Engineer: The target is ferrous iron transport protein A. Where does our 89-residue minibinder sit on it?

Analyst: It lies along the edge of a target strand and reaches the helices and loops on either side. All the structures and binding verdicts here come from computation, and none is measured.

Engineer: The target sequence is: MRKKLSQMKYGEKGIVKDIDNDLKERIAGMGIRIGKELKMITKQPMKGPVVVLVDGARTSLGVGIADKIKVEVAE

The starting binder is: QPFMFRFEDGGNQYVIILDPPTSEVPPPEGVDYKKSRKRAEEYLKKKGVVSDEALLVFVEVVMSFKAESGKEISDKTLDKVLEQYKANQ

Co-folded model of the target and the binder:
């Protein structure tokens, strides 16, 4: 199932499948790139930043940033 | 273009990626906005940084670190963020 990172549920794991072109190269240097596994660790990602776990680093993403990242999650 | 910060604190790696702020961002769950804003204001005043943009960025940094770690951010850690902020100006 493919969705925006911002739509992931608490505790859900996903693989990065696509990133908006204007963001892709810049965030790759921060460890977020196609093929990377991430885990949602924000319990109620209403309107504030979301926090994911990527390669053991806690990573906070503004909602606008999270909306530009598409992930593949298990059904 | 987004602001991006990477730093170590207490043996842990932290990354904060945020949109260029145009207004105040709501706090994450469990984070007090007024306390976070006061912390950012006090820090920037101490460093002689007078900028509306810097304030909004650092408020978001304080809030994000609290959400990521559950801890109060130290001046030592904020110094690492400020170094990166200034390098991108």
């Amino acid at each position: 199932m493919r969705k925006k990172l911002s739509q992931m549920k608490y505790g859900e794991k996903g693989i990065v499948k696509d990133i908006d072109n204007d963001l892709k190269e810049r965030i790759a240097g921060m460890g977020i790139r196609i093929g990377k596994e991430l885990k949602m660790i924000t319990k109620q990602p209403m309107k504030g930043p979301v926090v994911v776990l990527v390669d053991g680093a806690r990573t906070s993403l503004g909602v606008g940033i999270a909306d530009k990242i598409k992930v593949e999650v298990a059904e | 273009q987004p602001f991006m910060f990477r730093f170590e604190d207490g043996g842990n790696q932290y990354v904060i990626i945020l949109d260029p702020p145009t207004s105040e961002v709501p706090p994450p769950e469990g984070v007090d906005y007024k306390k976070s804003r006061k912390r950012a204001e006090e820090y920037l005043k101490k460093k002689g940084v007078v900028s509306d943009e810097a304030l909004l960025v650092f408020v978001e940094v304080v809030m994000s670190f609290k959400a990521e770690s559950g801890k109060e951010i130290s001046d030592k850690t904020l110094d690492k963020v400020l170094e990166q902020y200034k390098a991108n100006q």

Each step mutates the working design, our best binder so far. Binder Asp19, in a loop, rests against target Gly64 and Ile65 and hydrogen-bonds to the Gly64 backbone. Does Asp19Met help, hurt or make no difference?

Analyst: It is predicted to hurt badly, and no reliable bound arrangement emerges. Methionine probably cannot replace the carboxylate as a hydrogen-bond partner for the backbone. Asp19 stays.

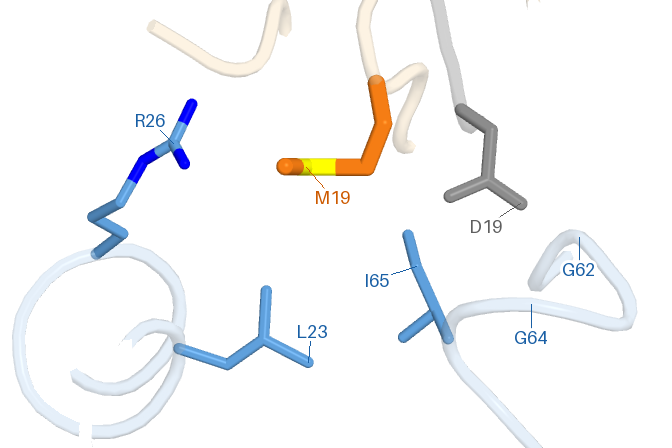
Asp19Met near target Gly62, Gly64 and Ile65, with the old side chain gray, the new one orange and target residues blue. These views use one predicted model apiece and draw its polar contacts as dashes; the text goes by what most predictions agree on, which may be fewer bonds.

Engineer: Ile17, on the binder's second strand, contacts target Ile27, Met30, Leu61 and Ile65, and pairs backbones with Ser60 and Gly62. Evaluate the effect of Ile17Gln on affinity.

Analyst: Predicted affinity decreases sharply. The binder's placement becomes uncertain, likely because burying a polar amide in this hydrophobic patch is costly.

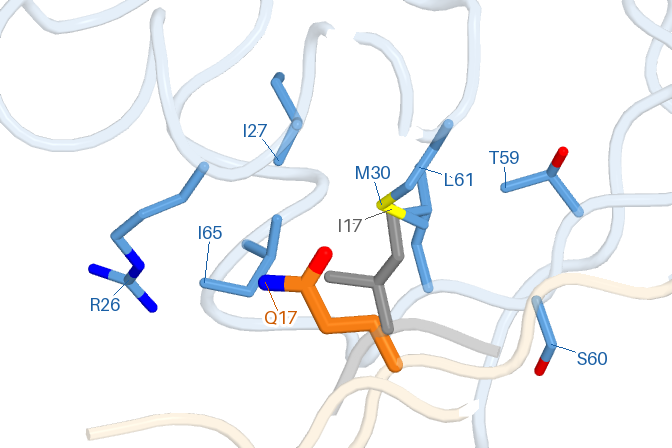
Ile17Gln among target Ile27, Met30, Leu61 and Ile65.

Engineer: Glu68, on the binder's second helix, lies against target Val51, Arg58 and Ser60, with hydrogen bonds to the latter two. Would Glu68Tyr compromise the hold?

Analyst: Yes, the modelled hold weakens. There is no trustworthy complex to inspect, though a rigid ring may fit poorly here.

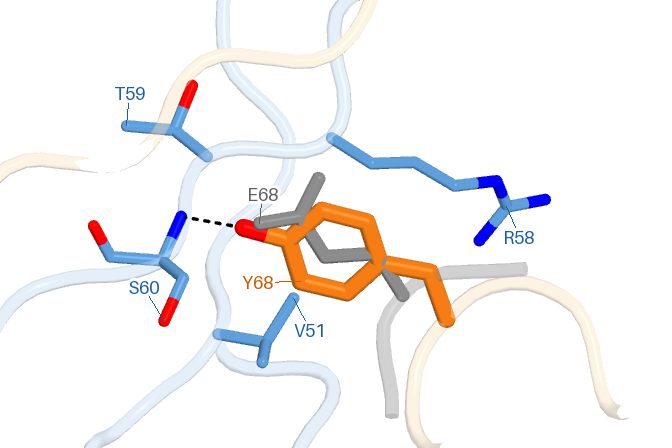
Glu68Tyr beside target Val51, Arg58 and Ser60.

Engineer: Binder Val15, on the second strand, touches target Met30 and Thr59 and pairs backbones with Arg58 and Ser60. How does Val15Leu compare with the working design?

Analyst: It falls far short in predicted affinity, with no dependable binding geometry. Valine is compact and branches close to the backbone, which suits a strand; the longer leucine may disturb the pairing.

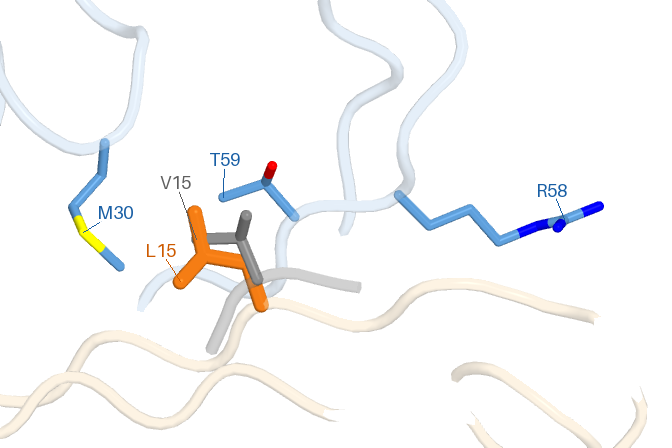
Val15Leu beside target Met30, Arg58 and Thr59.

Engineer: Binder Glu68 still lies against target Val51, Arg58 and Ser60. What does Glu68Met do to affinity?

Analyst: It raises predicted affinity greatly and enters the working design. Methionine keeps those neighbours and the bond from its own backbone to target Arg58, adds Thr59, and gives up the hydrogen bond to Ser60. A flexible, nonpolar chain probably covers this surface without the cost of burying a charge.

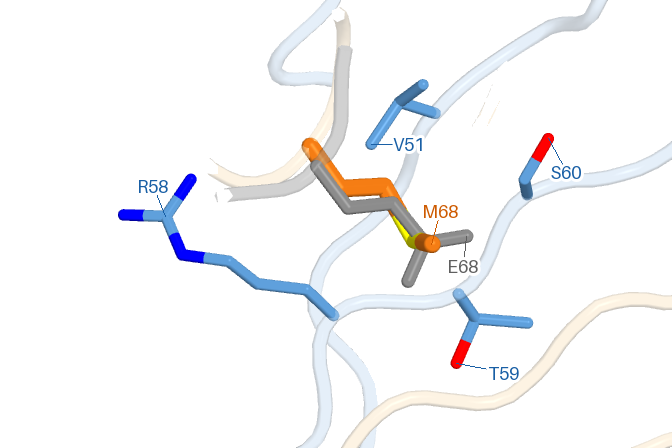
Glu68Met with target Val51, Arg58, Thr59 and Ser60.

Engineer: Tyr14, on the binder's second strand, leans on target Arg58. Rate Tyr14Asp: helpful, harmful or neutral?

Analyst: Harmful, by prediction. Aspartate forms a salt bridge with that arginine, and binder Asp19 gains contacts, but binder Gln13 loses its contact with target Ala57 and its backbone pairing with Arg58. The charge pair apparently cannot make up for the missing ring and the frayed pairing.

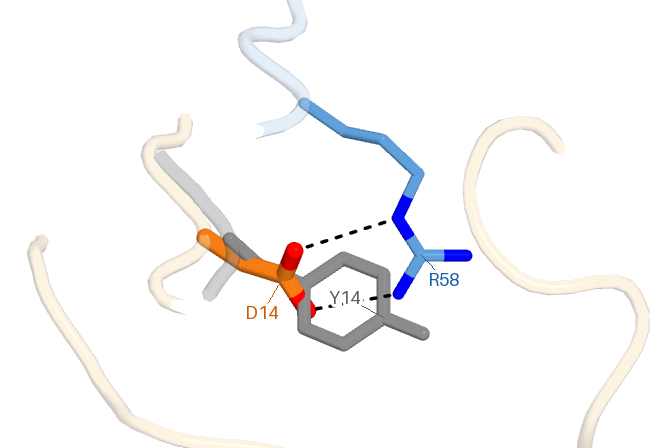
Tyr14Asp next to target Arg58.

Engineer: Ser64, on the binder's second helix, hydrogen-bonds to target Ser60. Evaluate Ser64Trp.

Analyst: There is no discernible effect on computed affinity, so serine stays. Tryptophan spreads over target Pro49, Ser60, Leu61 and Gly62, but the hydrogen bond goes, as do contacts from binder Gln1, Arg6 and Pro26. Gains and losses may cancel.

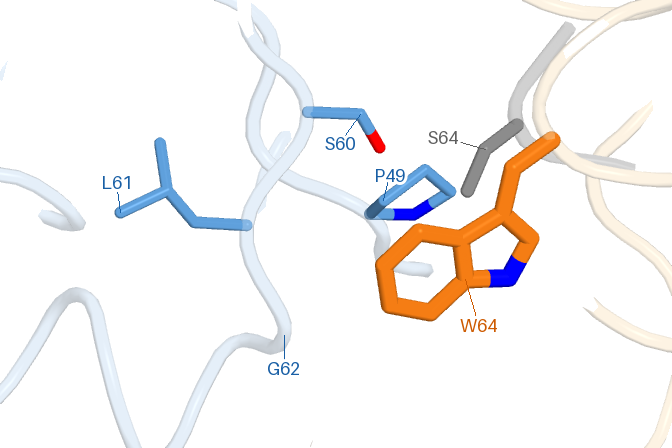
Ser64Trp with target Pro49, Ser60, Leu61 and Gly62.

Engineer: Binder Pro28, in a loop, meets target Pro49. Would Pro28Phe loosen the hold?

Analyst: Unlikely; the hold is predicted to tighten, and the mutation is carried forward. Phenylalanine also meets target Pro49, and aromatic rings often stack well on proline. Changes elsewhere may matter too: binder Asp19 gains hydrogen bonds to the target backbone at Val63 and Gly64, while binder Gln1 and Arg6 lose contacts.

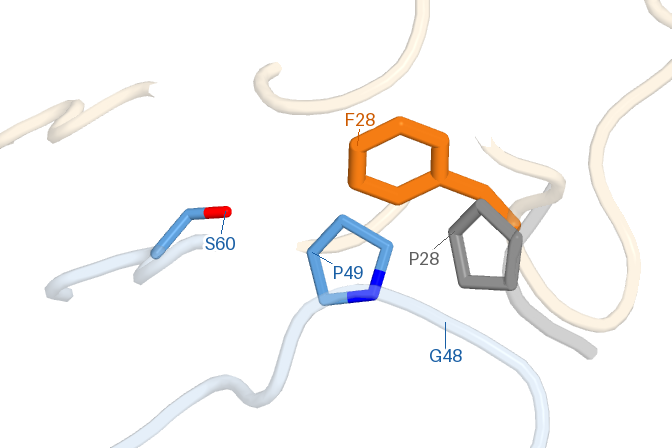
Pro28Phe near target Gly48, Pro49 and Ser60.

Engineer: Gln13, on the binder's second strand, touches target Ala57 and pairs backbones with Arg58. How does Gln13Thr compare with the working design?

Analyst: It matches closely in predicted affinity and is not adopted. Threonine keeps both interactions, which suggests they do not depend on the glutamine amide.

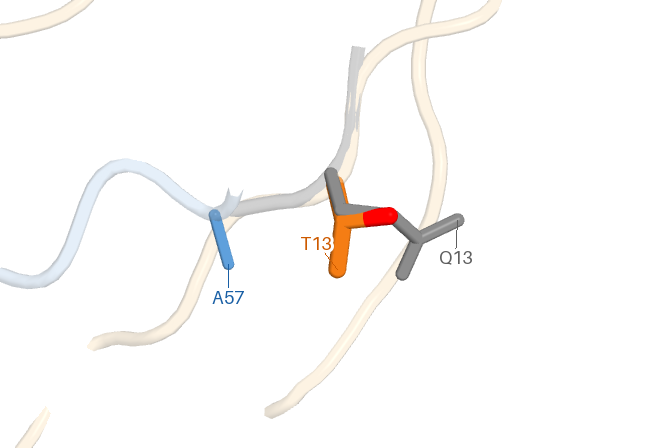
Gln13Thr beside target Ala57.

Engineer: Ala67, on the binder's second helix, has no consistent contact with the target. What does Ala67Leu do to affinity?

Analyst: It raises computed affinity and joins the working design. Leucine reaches target Met46 and Pro49, and binder Phe28 now also touches target Gly48. The larger side chain seems to fill a nonpolar gap beside this target loop.

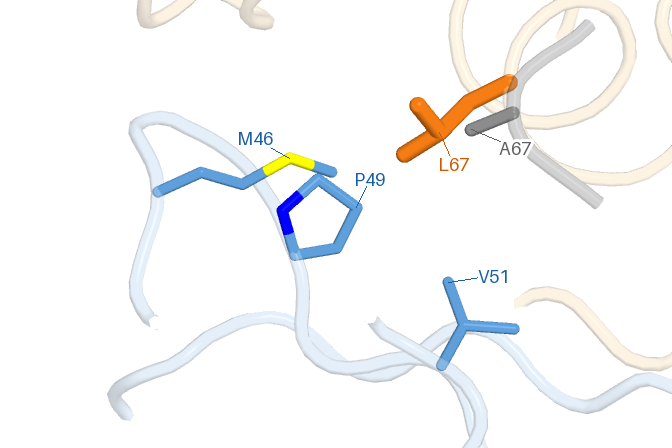
Ala67Leu with target Met46, Pro49 and Val51.

Engineer: Met4, on the binder's first strand, contacts target Arg26, Ile27 and Met30. How do you rate Met4Ala?

Analyst: Neutral in the predictions, so methionine remains. Alanine retains only target Met30, but binder Gln1 and Pro2 gain contacts with target Asp22, Leu23 and Arg26, which may compensate.

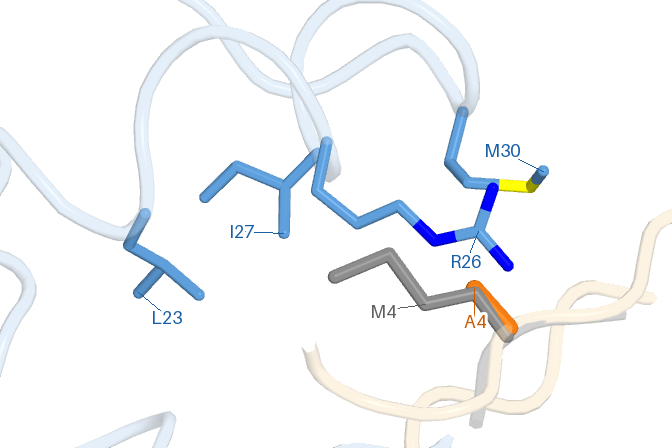
Met4Ala near target Leu23, Arg26, Ile27 and Met30.

Engineer: Binder Val15 sits against target Met30 and Thr59. Evaluate the effect of Val15Phe.

Analyst: Predicted affinity drops steeply. The ring keeps those neighbours and the backbone pairing and adds target Ala57, while binder Arg6 loses its hydrogen bond to target Met30. The contacts alone don't explain so large a drop; crowding is a plausible cause.

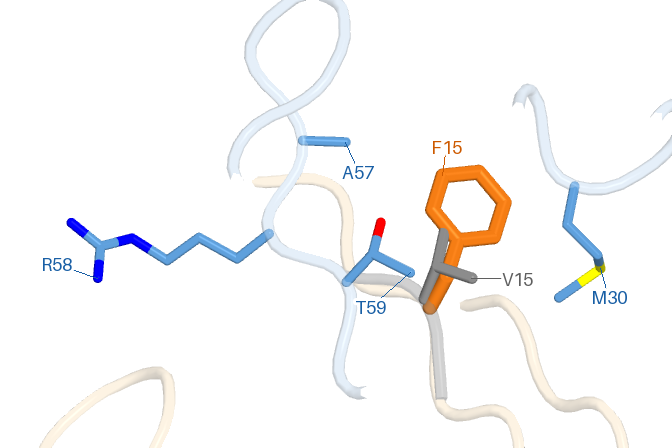
Val15Phe among target Met30, Ala57, Arg58 and Thr59.

Engineer: Binder Ile17 occupies the patch formed by target Ile27, Met30, Leu61 and Ile65. Would Ile17Met compromise the hold?

Analyst: Unlikely; the modelled hold stays about the same, and isoleucine is retained. Methionine preserves those contacts and the strand pairing, and also reaches target Ile32. Set beside glutamine, this suggests that hydrophobicity matters more here than exact shape.

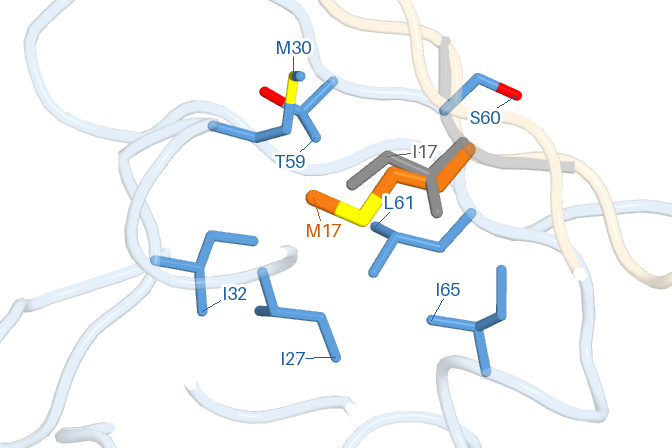
Ile17Met with target Ile27, Met30, Ile32, Leu61 and Ile65.

Engineer: Binder Met68 covers target Val51, Arg58, Thr59 and Ser60. How does Met68Tyr compare with the working design?

Analyst: Its expected affinity is far lower. Tyrosine keeps only target Val51 and Ser60, and the hydrogen bond to Arg58 disappears. Having also trailed glutamate, the ring probably cannot follow this surface as a flexible chain can.

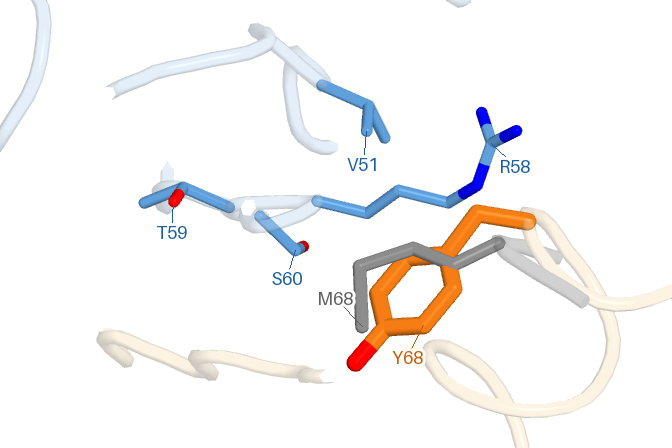
Met68Tyr beside target Val51, Arg58, Thr59 and Ser60.

Engineer: Binder Asp19 now touches target Gly62 and Gly64 and hydrogen-bonds to the backbone of Val63, Gly64 and Ile65. What does Asp19Ser do to affinity?

Analyst: It lowers predicted affinity greatly. Serine only grazes target Val63 and Ile65, and the hydrogen bonds are gone. These residues begin a helix, where exposed backbone NH groups favor a negative charge. Serine is uncharged and probably too short to cap it.

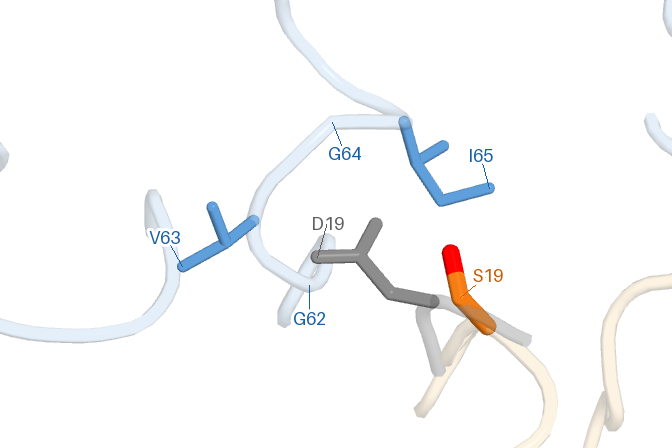
Asp19Ser near target Gly62, Val63, Gly64 and Ile65.

Engineer: Binder Val15 still faces target Met30 and Thr59. Does Val15Glu help, hurt or change nothing?

Analyst: It is predicted to hurt severely. Glutamate keeps those contacts and the pairing, and even hydrogen-bonds to target Thr59, but binder Arg6 and Asp19 lose bonds to the target backbone. The new bond likely cannot repay the cost of a longer, charged group in a tight space.

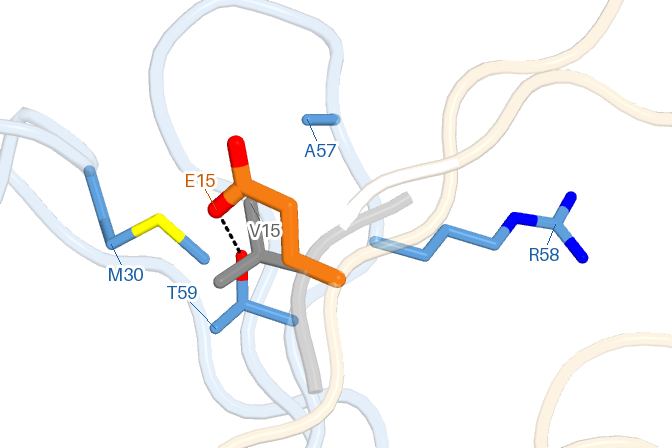
Val15Glu with target Met30, Ala57, Arg58 and Thr59.

Engineer: Binder Met4 rests on target Arg26, Ile27 and Met30. Evaluate Met4Thr.

Analyst: Computed affinity decreases. Threonine keeps target Arg26 and Met30 but loses Ile27. Alanine loses that contact without penalty, so it is not a sufficient explanation. Binder Asp19 also loses its bonds to target Val63 and Gly64, hinting at a shift in how the binder sits.

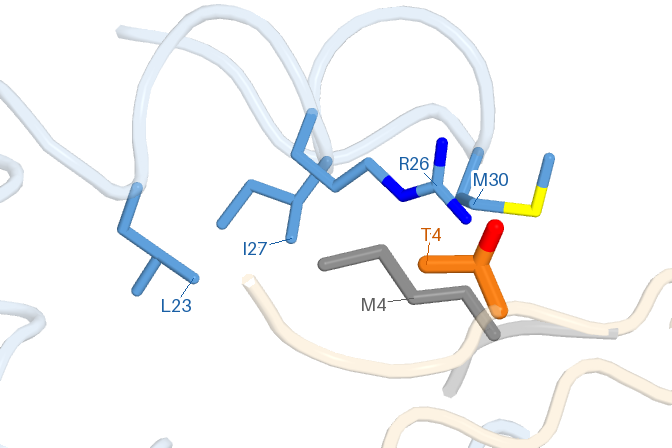
Met4Thr beside target Leu23, Arg26, Ile27 and Met30.

Engineer: Which design ranks best overall?

Analyst: The one carrying Pro28Phe, Ala67Leu and Glu68Met, which is predicted to bind far better than the start and has a confidently modelled interface. Its sequence is: QPFMFRFEDGGNQYVIILDPPTSEVPPFEGVDYKKSRKRAEEYLKKKGVVSDEALLVFVEVVMSFKLMSGKEISDKTLDKVLEQYKANQ

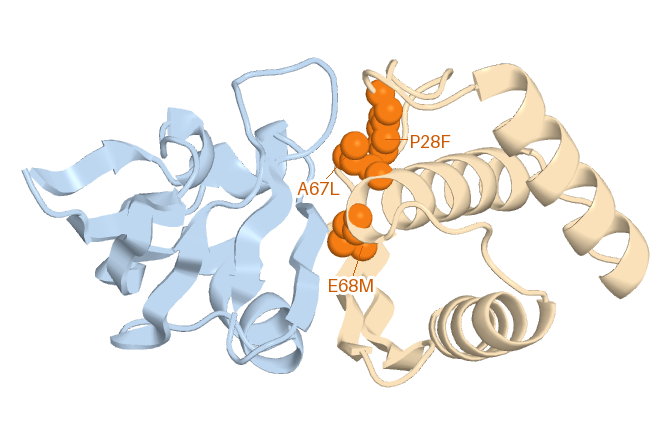
The whole final complex, with the target pale blue, the binder pale orange, and binder Phe28, Leu67 and Met68 as orange spheres.

Engineer: What does this target want from a binder?

Analyst: The predictions favor a binder strand whose positions 13, 15 and 17 pair with the backbone of target Arg58, Ser60 and Gly62. Binder position 15 does best with compact valine, and position 17 with a hydrophobic side chain such as isoleucine or methionine. Just beyond them, binder Asp19 caps the target helix that starts at Val63.

Around that core, they favor nonpolar coverage: flexible binder Met68 across target Val51 and Arg58 to Ser60, and binder Phe28 and Leu67 against the target loop around Pro49. Binder positions 13 and 64 tolerate the alternatives tried, and position 4 accepts alanine but fares worse with threonine.

They disfavor larger or charged residues at binder position 15, a polar amide at 17, loss of the carboxylate at 19, tyrosine at 68, and trading Tyr14 for aspartate. An added contact, even a salt bridge, seems worth little if it comes at the expense of the strand pairing or the helix cap.